# Reshaping a nanobody against a bacterial STAS/SEC14 domain-containing protein

Target sequence: MLKLLSGFDHDTVAIRASGVVTGEDYDQELLPVIEEKLKDHACIKLWYEFDEAFEGISVGTLWDDAKLGLFHLTDFYRVAFITDSRLVAGMANALAYMIPCPVKVFERSETGQALQWMKESETSETV

Starting nanobody: QVQLQESGGGLVQPGGSLRLSCAASGGTSSAFVLSWVRQAPGEGREWVSSIVGKNGKTFYADSVKGRFTIARDNVKNTLYLLMDSLKSDDTAVYYCAKIELNEGFFFEIHWGQGTQVTVSS

Predicted complex (target, then binder):
Amino acid sequence: MLKLLSGFDHDTVAIRASGVVTGEDYDQELLPVIEEKLKDHACIKLWYEFDEAFEGISVGTLWDDAKLGLFHLTDFYRVAFITDSRLVAGMANALAYMIPCPVKVFERSETGQALQWMKESETSETV
Amino acid sequence: QVQLQESGGGLVQPGGSLRLSCAASGGTSSAFVLSWVRQAPGEGREWVSSIVGKNGKTFYADSVKGRFTIARDNVKNTLYLLMDSLKSDDTAVYYCAKIELNEGFFFEIHWGQGTQVTVSS
Repeated sequence: MLKLLSGFDHDTVAIRASGVVTGEDYDQELLPVIEEKLKDHACIKLWYEFDEAFEGISVGTLWDDAKLGLFHLTDFYRVAFITDSRLVAGMANALAYMIPCPVKVFERSETGQALQWMKESETSETV
Repeated sequence: QVQLQESGGGLVQPGGSLRLSCAASGGTSSAFVLSWVRQAPGEGREWVSSIVGKNGKTFYADSVKGRFTIARDNVKNTLYLLMDSLKSDDTAVYYCAKIELNEGFFFEIHWGQGTQVTVSS
């Protein structure tokens, strides 16, 4: 299941995955919130947390083709994955090379560092 | 439709080597990652290695770094895992996975059927 988290900035979608996450969880919990946020914000942040009760994601097609094009990767300007799962972390680190915004993976013990990173801007880099 | 078929598993002695293959067929996006994932008896799935389709960048779990090599043949559309210095802890079913990323921030994950690797004396 997916649960919406509170206490984040207005431009942030924050969710926690627990137990088995299904395609219905995405369709009913995640996608409507993203769509609502994009009505009020040009770009949003994503906080995706996996707790200790997380058992896995239902295999096969998590999202169907009808959901393609509802929003774009450029609609996100920061993505944080919070996980102790070696599977999720390994795949997310590889996927980050294809996502056009900053993406970082943190362990659950690193939540404070992740919160700080989510609030930072990309204004400190030279050239 | 994407189809993934693993082969090359088997029984091998500690210190031995194996090469796993994953034949991919069907339509593919230019934005994808190919991965090896393993599942030991009574354990959850463990990520092993990934290669990014566009630029060929490789990633390895610490448990296999220096012993395993991921490679891709772009002509044959075949993914390989070269496993050297095999240990009993490497015993698992090895799955090939393809993750396609689209503009909708949707990830499609395609899994193979798995191939058994057994490392025992």

The site on this STAS/SEC14 protein is largely hydrophobic. The nanobody's framework and its CDR1 and CDR2 loops meet a helical stretch from target Arg86 to Met98, while CDR3 reaches target Trp63, Phe71, Leu73 and Phe76. Numbering is sequential along each chain, not by an antibody scheme, and all swaps are in the binder.

Nothing here is assayed: every structure and effect on binding is a model's prediction. Each candidate derives from the template, the best design so far.

## Candidate 1

Methionine goes in place of Phe32 and aspartate in place of Gly104; the originals graze target Met98 and Phe71, respectively. This variant is predicted to bind far less tightly than the template and is dropped. No reliable pose emerges, so contacts cannot explain the loss.

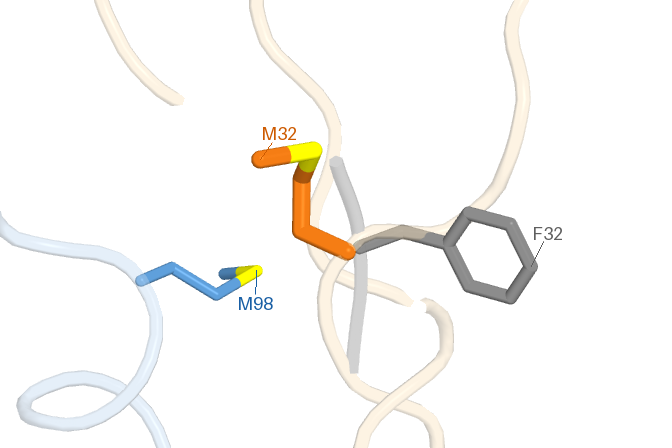
Methionine (orange) in place of Phe32 (gray), overlaid on the template's pose beside target Met98 (blue). The close-ups each come from a single predicted structure, whose polar contacts are dashed; the text follows the consensus of the predictions, so the two can differ.

## Candidate 2

The same lightly engaged positions take serine in place of Phe32 and leucine in place of Gly104. Neither template nor variant is the clearly better predicted binder, so the template stays. Leu104 rests against target Leu31, Trp63 and Phe71, while Ser32 still grazes target Met98. The added packing brings no evident net benefit.

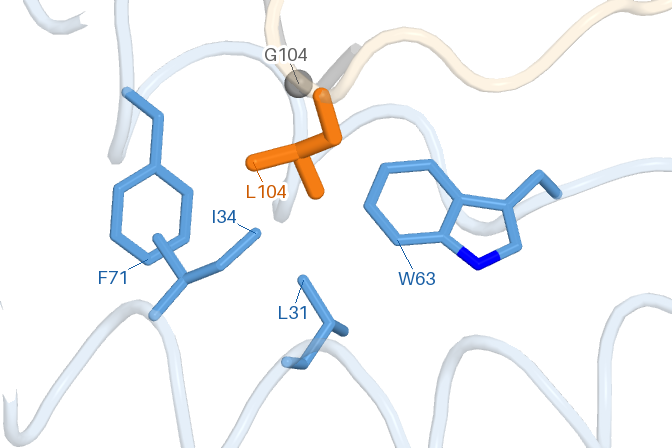
Leucine in place of Gly104, with target Leu31, Ile34, Trp63 and Phe71.

## Candidate 3

Lysine goes in place of Ser35, a CDR1 residue just reaching target Met91. Following this swap, the modelled complex is far less stable, and the template stays. The pose is uncertain, but a long, charged side chain probably suits this hydrophobic helix face poorly.

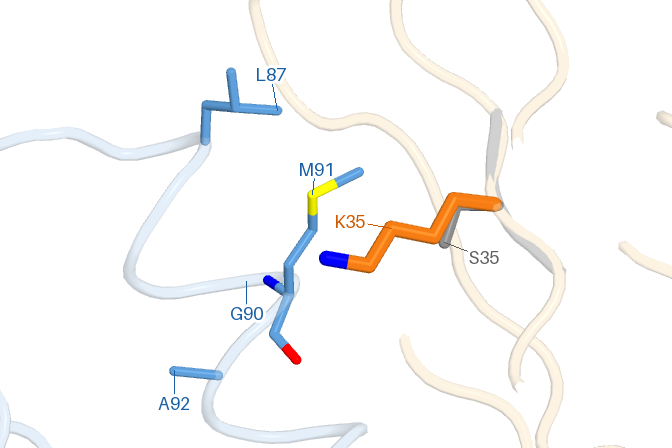
Lysine in place of Ser35, overlaid near target Leu87, Gly90 and Met91.

## Candidate 4

Phenylalanine goes in place of Asn102, which lies against target Leu68. When this swap is modelled, the complex is stabilized, and the candidate becomes the template. Phe102 touches both target Leu68 and Trp63, plausibly a better match for a ring than for a polar amide. Binder Phe107 also gains target Ile57, and binder Trp111 gains target Met91.

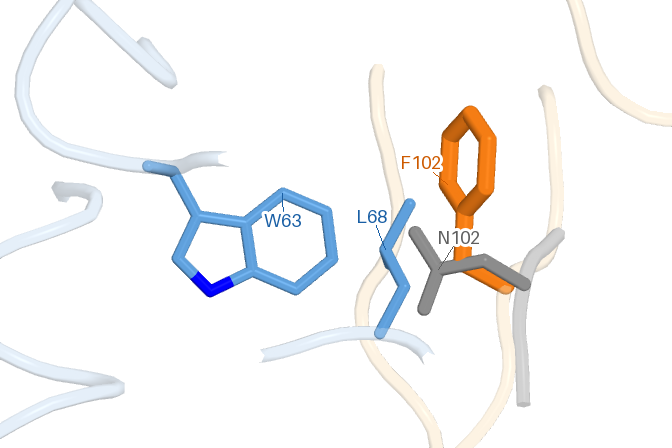
Phenylalanine in place of Asn102, with target Trp63 and Leu68.

## Candidate 5

Proline goes in place of Ser50, which skims target Gly90 and Ala94 from CDR2. The swap makes predicted binding weaker and is dropped. Pro50 reaches target Tyr97, but binder Ala31, Val33 and Val37 lose contacts along the target helix. Proline's constrained backbone may disturb how this face sits.

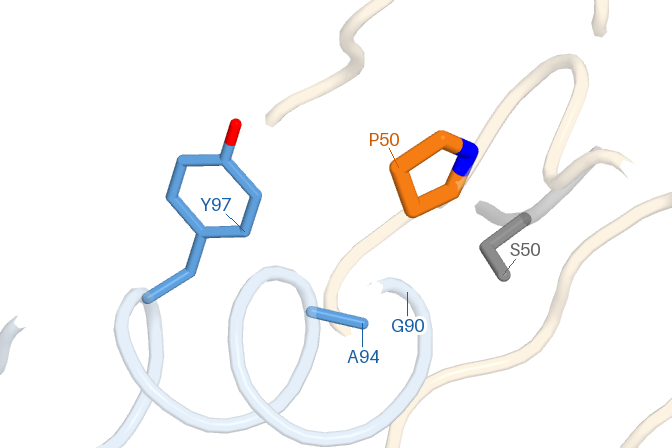
Proline in place of Ser50, with target Gly90, Ala94 and Tyr97.

## Candidate 6

Tyrosine goes in place of that same Ser50, and phenylalanine in place of Lys54, which has no steady target partner. Next to the template, this variant is predicted to bind far worse and is set aside. Tyr50 meets target Ala94 and Phe54 meets target Met98, while binder Phe59 and Ala31 lose those respective partners. The new rings may displace existing packing, though neither is tested alone.

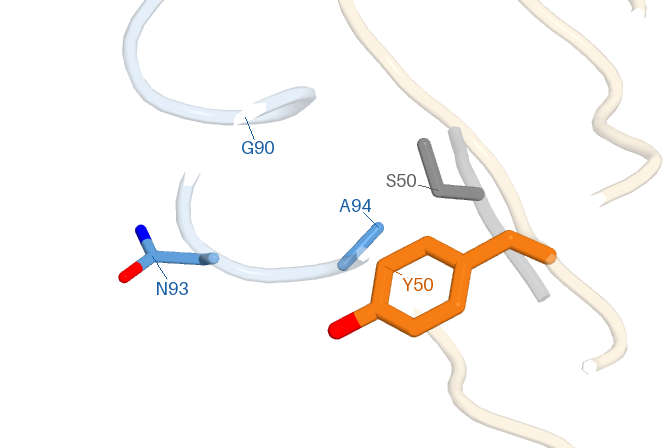
Tyrosine in place of Ser50, with target Gly90, Asn93 and Ala94.

## Candidate 7

Valine goes in place of Phe102, which touches target Trp63 and Leu68. Taken alone, this swap is expected to leave binding far less tight, so phenylalanine stays. Val102 holds no steady contact, the pose shifts, and CDR1 and CDR2 lose contacts with the target helix. Hydrophobicity alone seems insufficient; valine's short, branched shape may not fit.

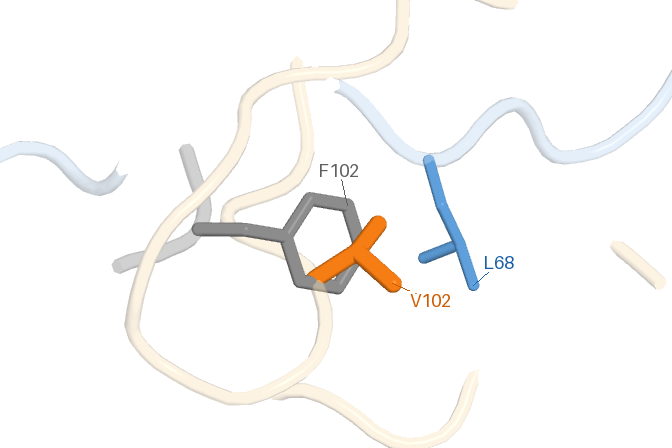
Valine in place of Phe102, with target Leu68.

## Candidate 8

Proline goes in place of Glu103, which touches target His72 and hydrogen-bonds to the backbone of target Leu73. Arginine goes in place of Phe106, which lies against target Tyr26 and Trp63. Of template and variant, the better predicted binder is the variant, and both swaps carry forward.

Pro103 meets target Phe71. Arg106 keeps both aromatic partners and adds packing and a backbone hydrogen bond at target Thr61, although binder Phe102 loses target Trp63. Proline may stiffen the loop while arginine adds a polar anchor, but their shares cannot be separated.

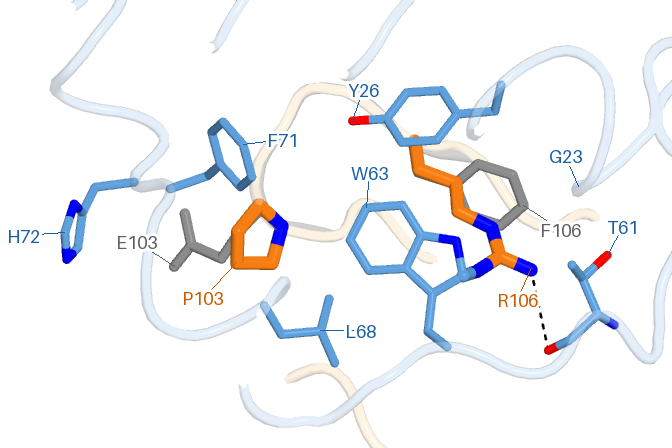
Arginine in place of Phe106 and proline in place of Glu103, with target Tyr26, Thr61, Trp63, Phe71 and His72.

## Candidate 9

Arginine goes in place of Phe59, which covers target Ala94 and Tyr97, and asparagine in place of binder Ile99, which contacts target Met91 and Leu95. Following these swaps, the computed complex is far less stable, and both are dropped. Arg59 hydrogen-bonds to target Tyr97 and the target Asn93 backbone but leaves Ala94; Asn99 retains only target Leu95. The new bonds apparently fail to repay the lost hydrophobic packing.

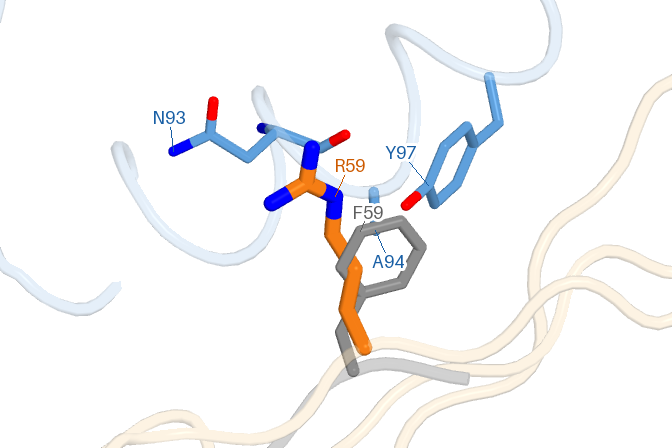
Arginine in place of Phe59, with target Asn93, Ala94 and Tyr97.

## Candidate 10

Serine goes in place of Phe105, which sits among target Leu46, Leu73, Phe76, Val79, Phe81 and Ile99. Alanine goes in place of Arg106, the partner of target Tyr26, Thr61 and Trp63. When the pair is modelled, the complex is greatly destabilized, and the template stays. No dependable pose is found; shrinking both side chains probably removes much of CDR3's grip.

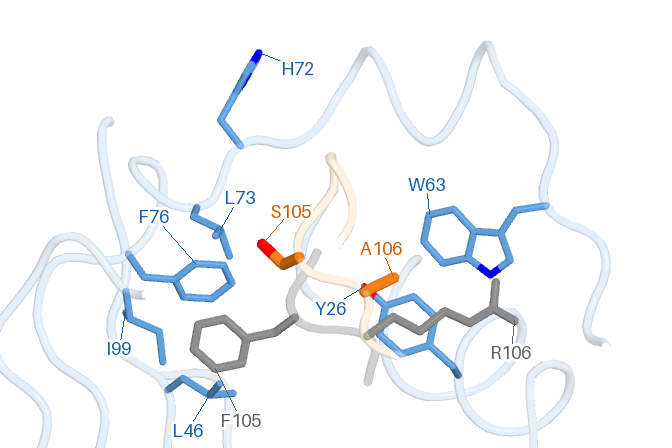
Serine in place of Phe105 and alanine in place of Arg106, overlaid near target Tyr26, Leu46, Trp63 and Phe76.

## Candidate 11

Arginine goes in place of Lys57, which rests on target Tyr97. The swap makes little difference to predicted binding and is not kept. Arg57 has the same partner, suggesting that either long, positive side chain can lie along that ring.

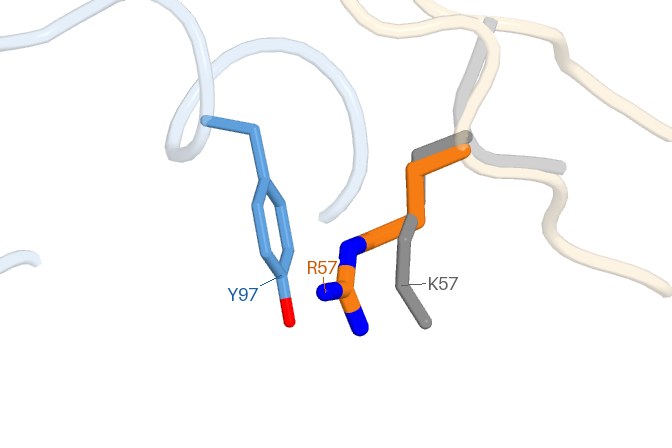
Arginine in place of Lys57, with target Tyr97.

## Candidate 12

Isoleucine goes in place of Phe107, which contacts target Tyr48, Ile57, Phe81 and Leu95, and glutamate in place of Ile109, which touches target Ile57. Next to the template, the variant is predicted to bind better, and it takes over.

Ile107 keeps only target Ile57. Glu109 lies against target Gly56 and Ile57 and hydrogen-bonds to the latter's backbone, while binder Phe105 trades target Leu73 for Tyr48. The new bond or the repacking could explain the gain; neither swap is isolated.

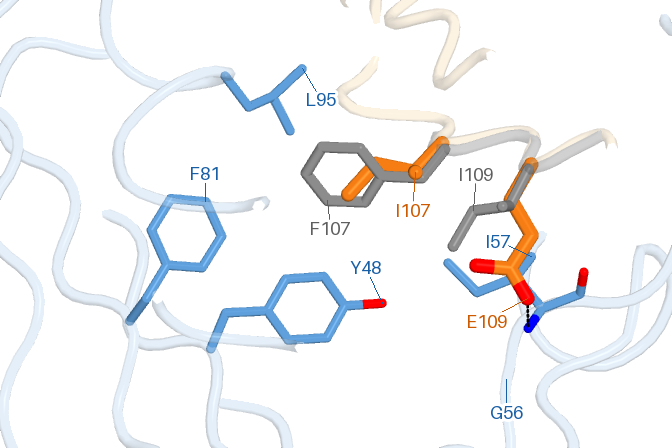
Isoleucine in place of Phe107 and glutamate in place of Ile109, with target Tyr48, Gly56, Ile57, Phe81 and Leu95.

## Candidate 13

Tyrosine goes in place of Ser50, now grazing target Met91 and Ala94, and arginine in place of Leu101, which nestles among target Leu73, Leu95, Met98 and Ile99. This variant is expected to bind far less tightly and is dropped. It has no trustworthy pose. Burying a charge at position 101 is a plausible cause, but Tyr50 also appears in an earlier losing pair.

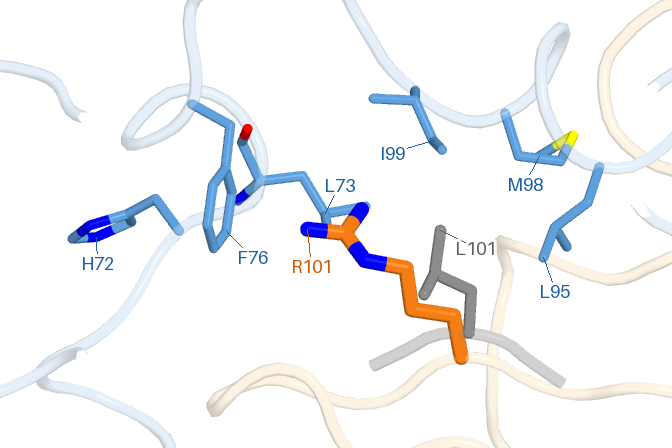
Arginine in place of Leu101, overlaid near target Leu73, Leu95, Met98 and Ile99.

## Candidate 14

Phenylalanine goes in place of Pro103, which leans on target Phe71. Of the two designs, the template is by far the better predicted binder and stays. The variant's contacts are too uncertain to explain this, though a bulky ring may not fit the turn that accepts glutamate and proline.

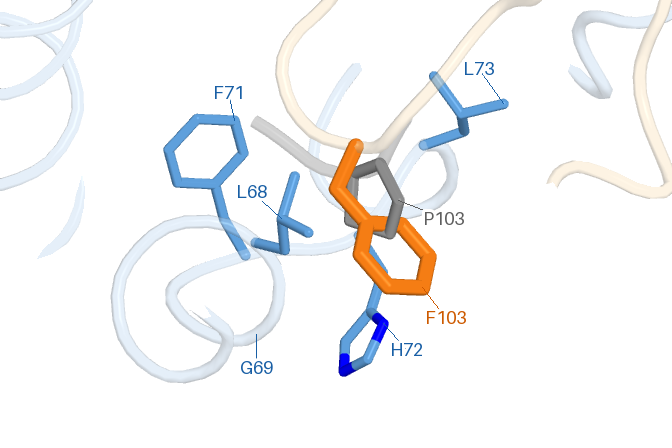
Phenylalanine in place of Pro103, with target Leu68, Phe71 and His72.

## Candidate 15

Arginine goes in place of Lys57, beside target Tyr97, and tyrosine in place of Gly104, whose backbone hydrogen-bonds to target Tyr26. Following these swaps, the modelled complex is far less stable, and neither is kept.

Both old contacts persist, and Tyr104 adds target Leu31, Ile34 and Leu38. However, binder Ile99 loses target Leu95, and binder Phe105 loses target Tyr48. Since Arg57 alone is neutral on an earlier template, tyrosine is the likelier cause, perhaps by unseating CDR3.

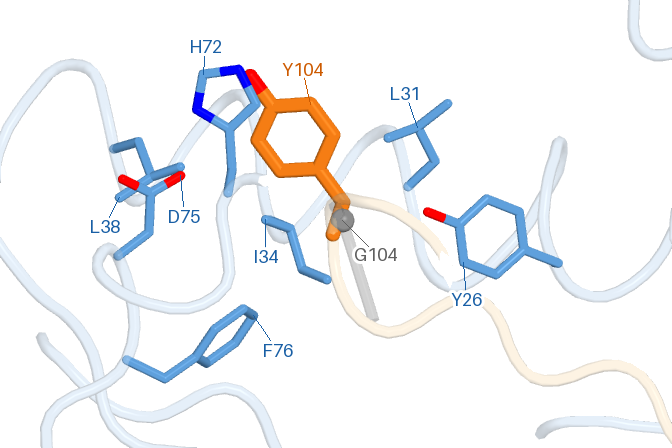
Tyrosine in place of Gly104, with target Tyr26, Leu31, Ile34 and Leu38.

## Candidate 16

Arginine alone goes in place of Lys57, still against target Tyr97. When this is modelled, the complex is essentially unaffected, and lysine stays. The contact is preserved, which points more firmly to Tyr104 as the previous candidate's problem.

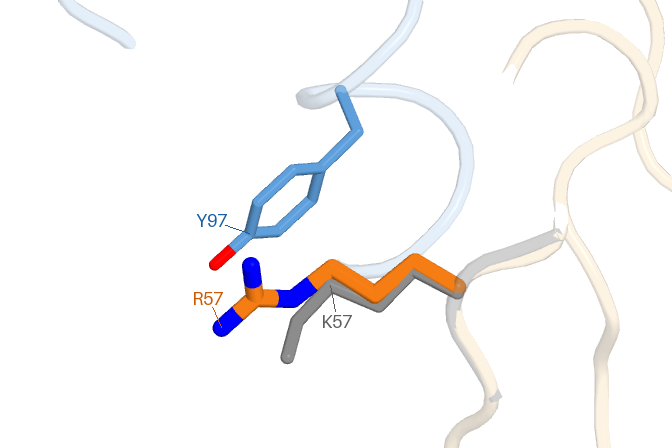
Arginine in place of Lys57, beside target Tyr97.

## Candidate 17

Glycine goes in place of Arg106, which lies against target Tyr26 and Trp63. The swap makes predicted binding far weaker and is dropped. Gly106 scarcely reaches either ring, and binder Gly104 loses its hydrogen bond to target Tyr26. Lost packing and a more flexible loop probably both contribute.

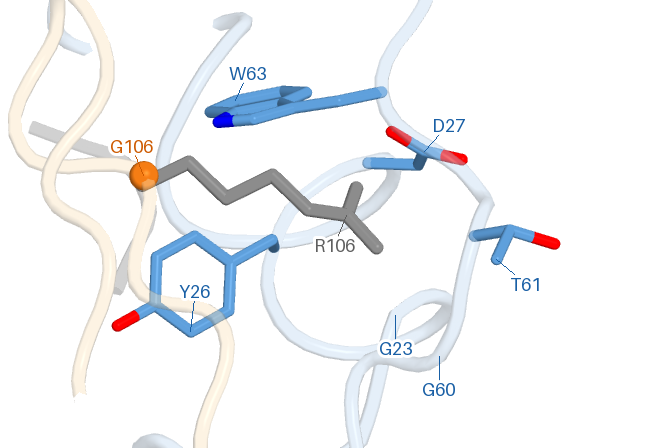
Glycine in place of Arg106, with target Tyr26, Thr61 and Trp63.

## What the target wants

The best design is candidate 12, carrying Phe102, Pro103, Arg106, Ile107 and Glu109. It is predicted to bind far better than the starting nanobody, and its modelled interface is confident.

Final sequence: QVQLQESGGGLVQPGGSLRLSCAASGGTSSAFVLSWVRQAPGEGREWVSSIVGKNGKTFYADSVKGRFTIARDNVKNTLYLLMDSLKSDDTAVYYCAKIELFPGFRIEEHWGQGTQVTVSS

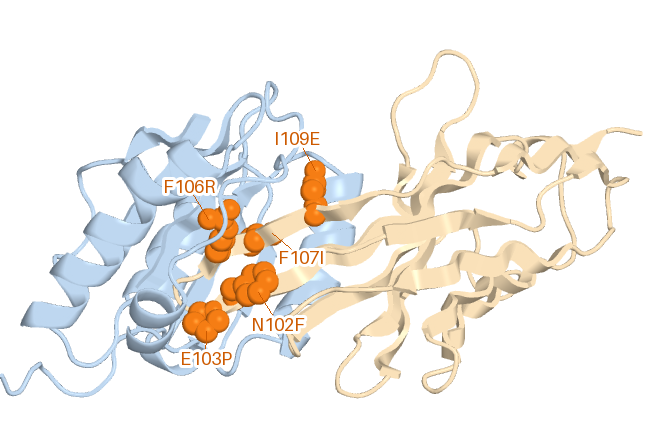
The final complex, with the target pale blue, the binder pale orange and the changed side chains as orange spheres.

The predictions favor a hydrophobic CDR3 core: binder Ile99 and Leu101 against the target helix, and binder Phe105 among target Leu46, Tyr48, Phe76 and Phe81. Around it, they favor a long side chain at binder 106 across target Tyr26 and Trp63, proline at binder 103, and the binder's Ile107 and Glu109 together at target Ile57. Phenylalanine is the best residue tried at binder 102, although it has no steady contact in the final model. Outside CDR3, binder Val33, Val37, Trp47 and Phe59 cover the helix with nonpolar surface, serine is preferred at binder 35 and 50, and binder 57 accepts lysine or arginine.

The predictions disfavor charged or polar swaps against the hydrophobic helix, trimming CDR3's anchors to very small residues, and aromatic rings at binder 103 or 104. Extra contacts alone do not ensure a better design, especially when existing packing along the helix is lost.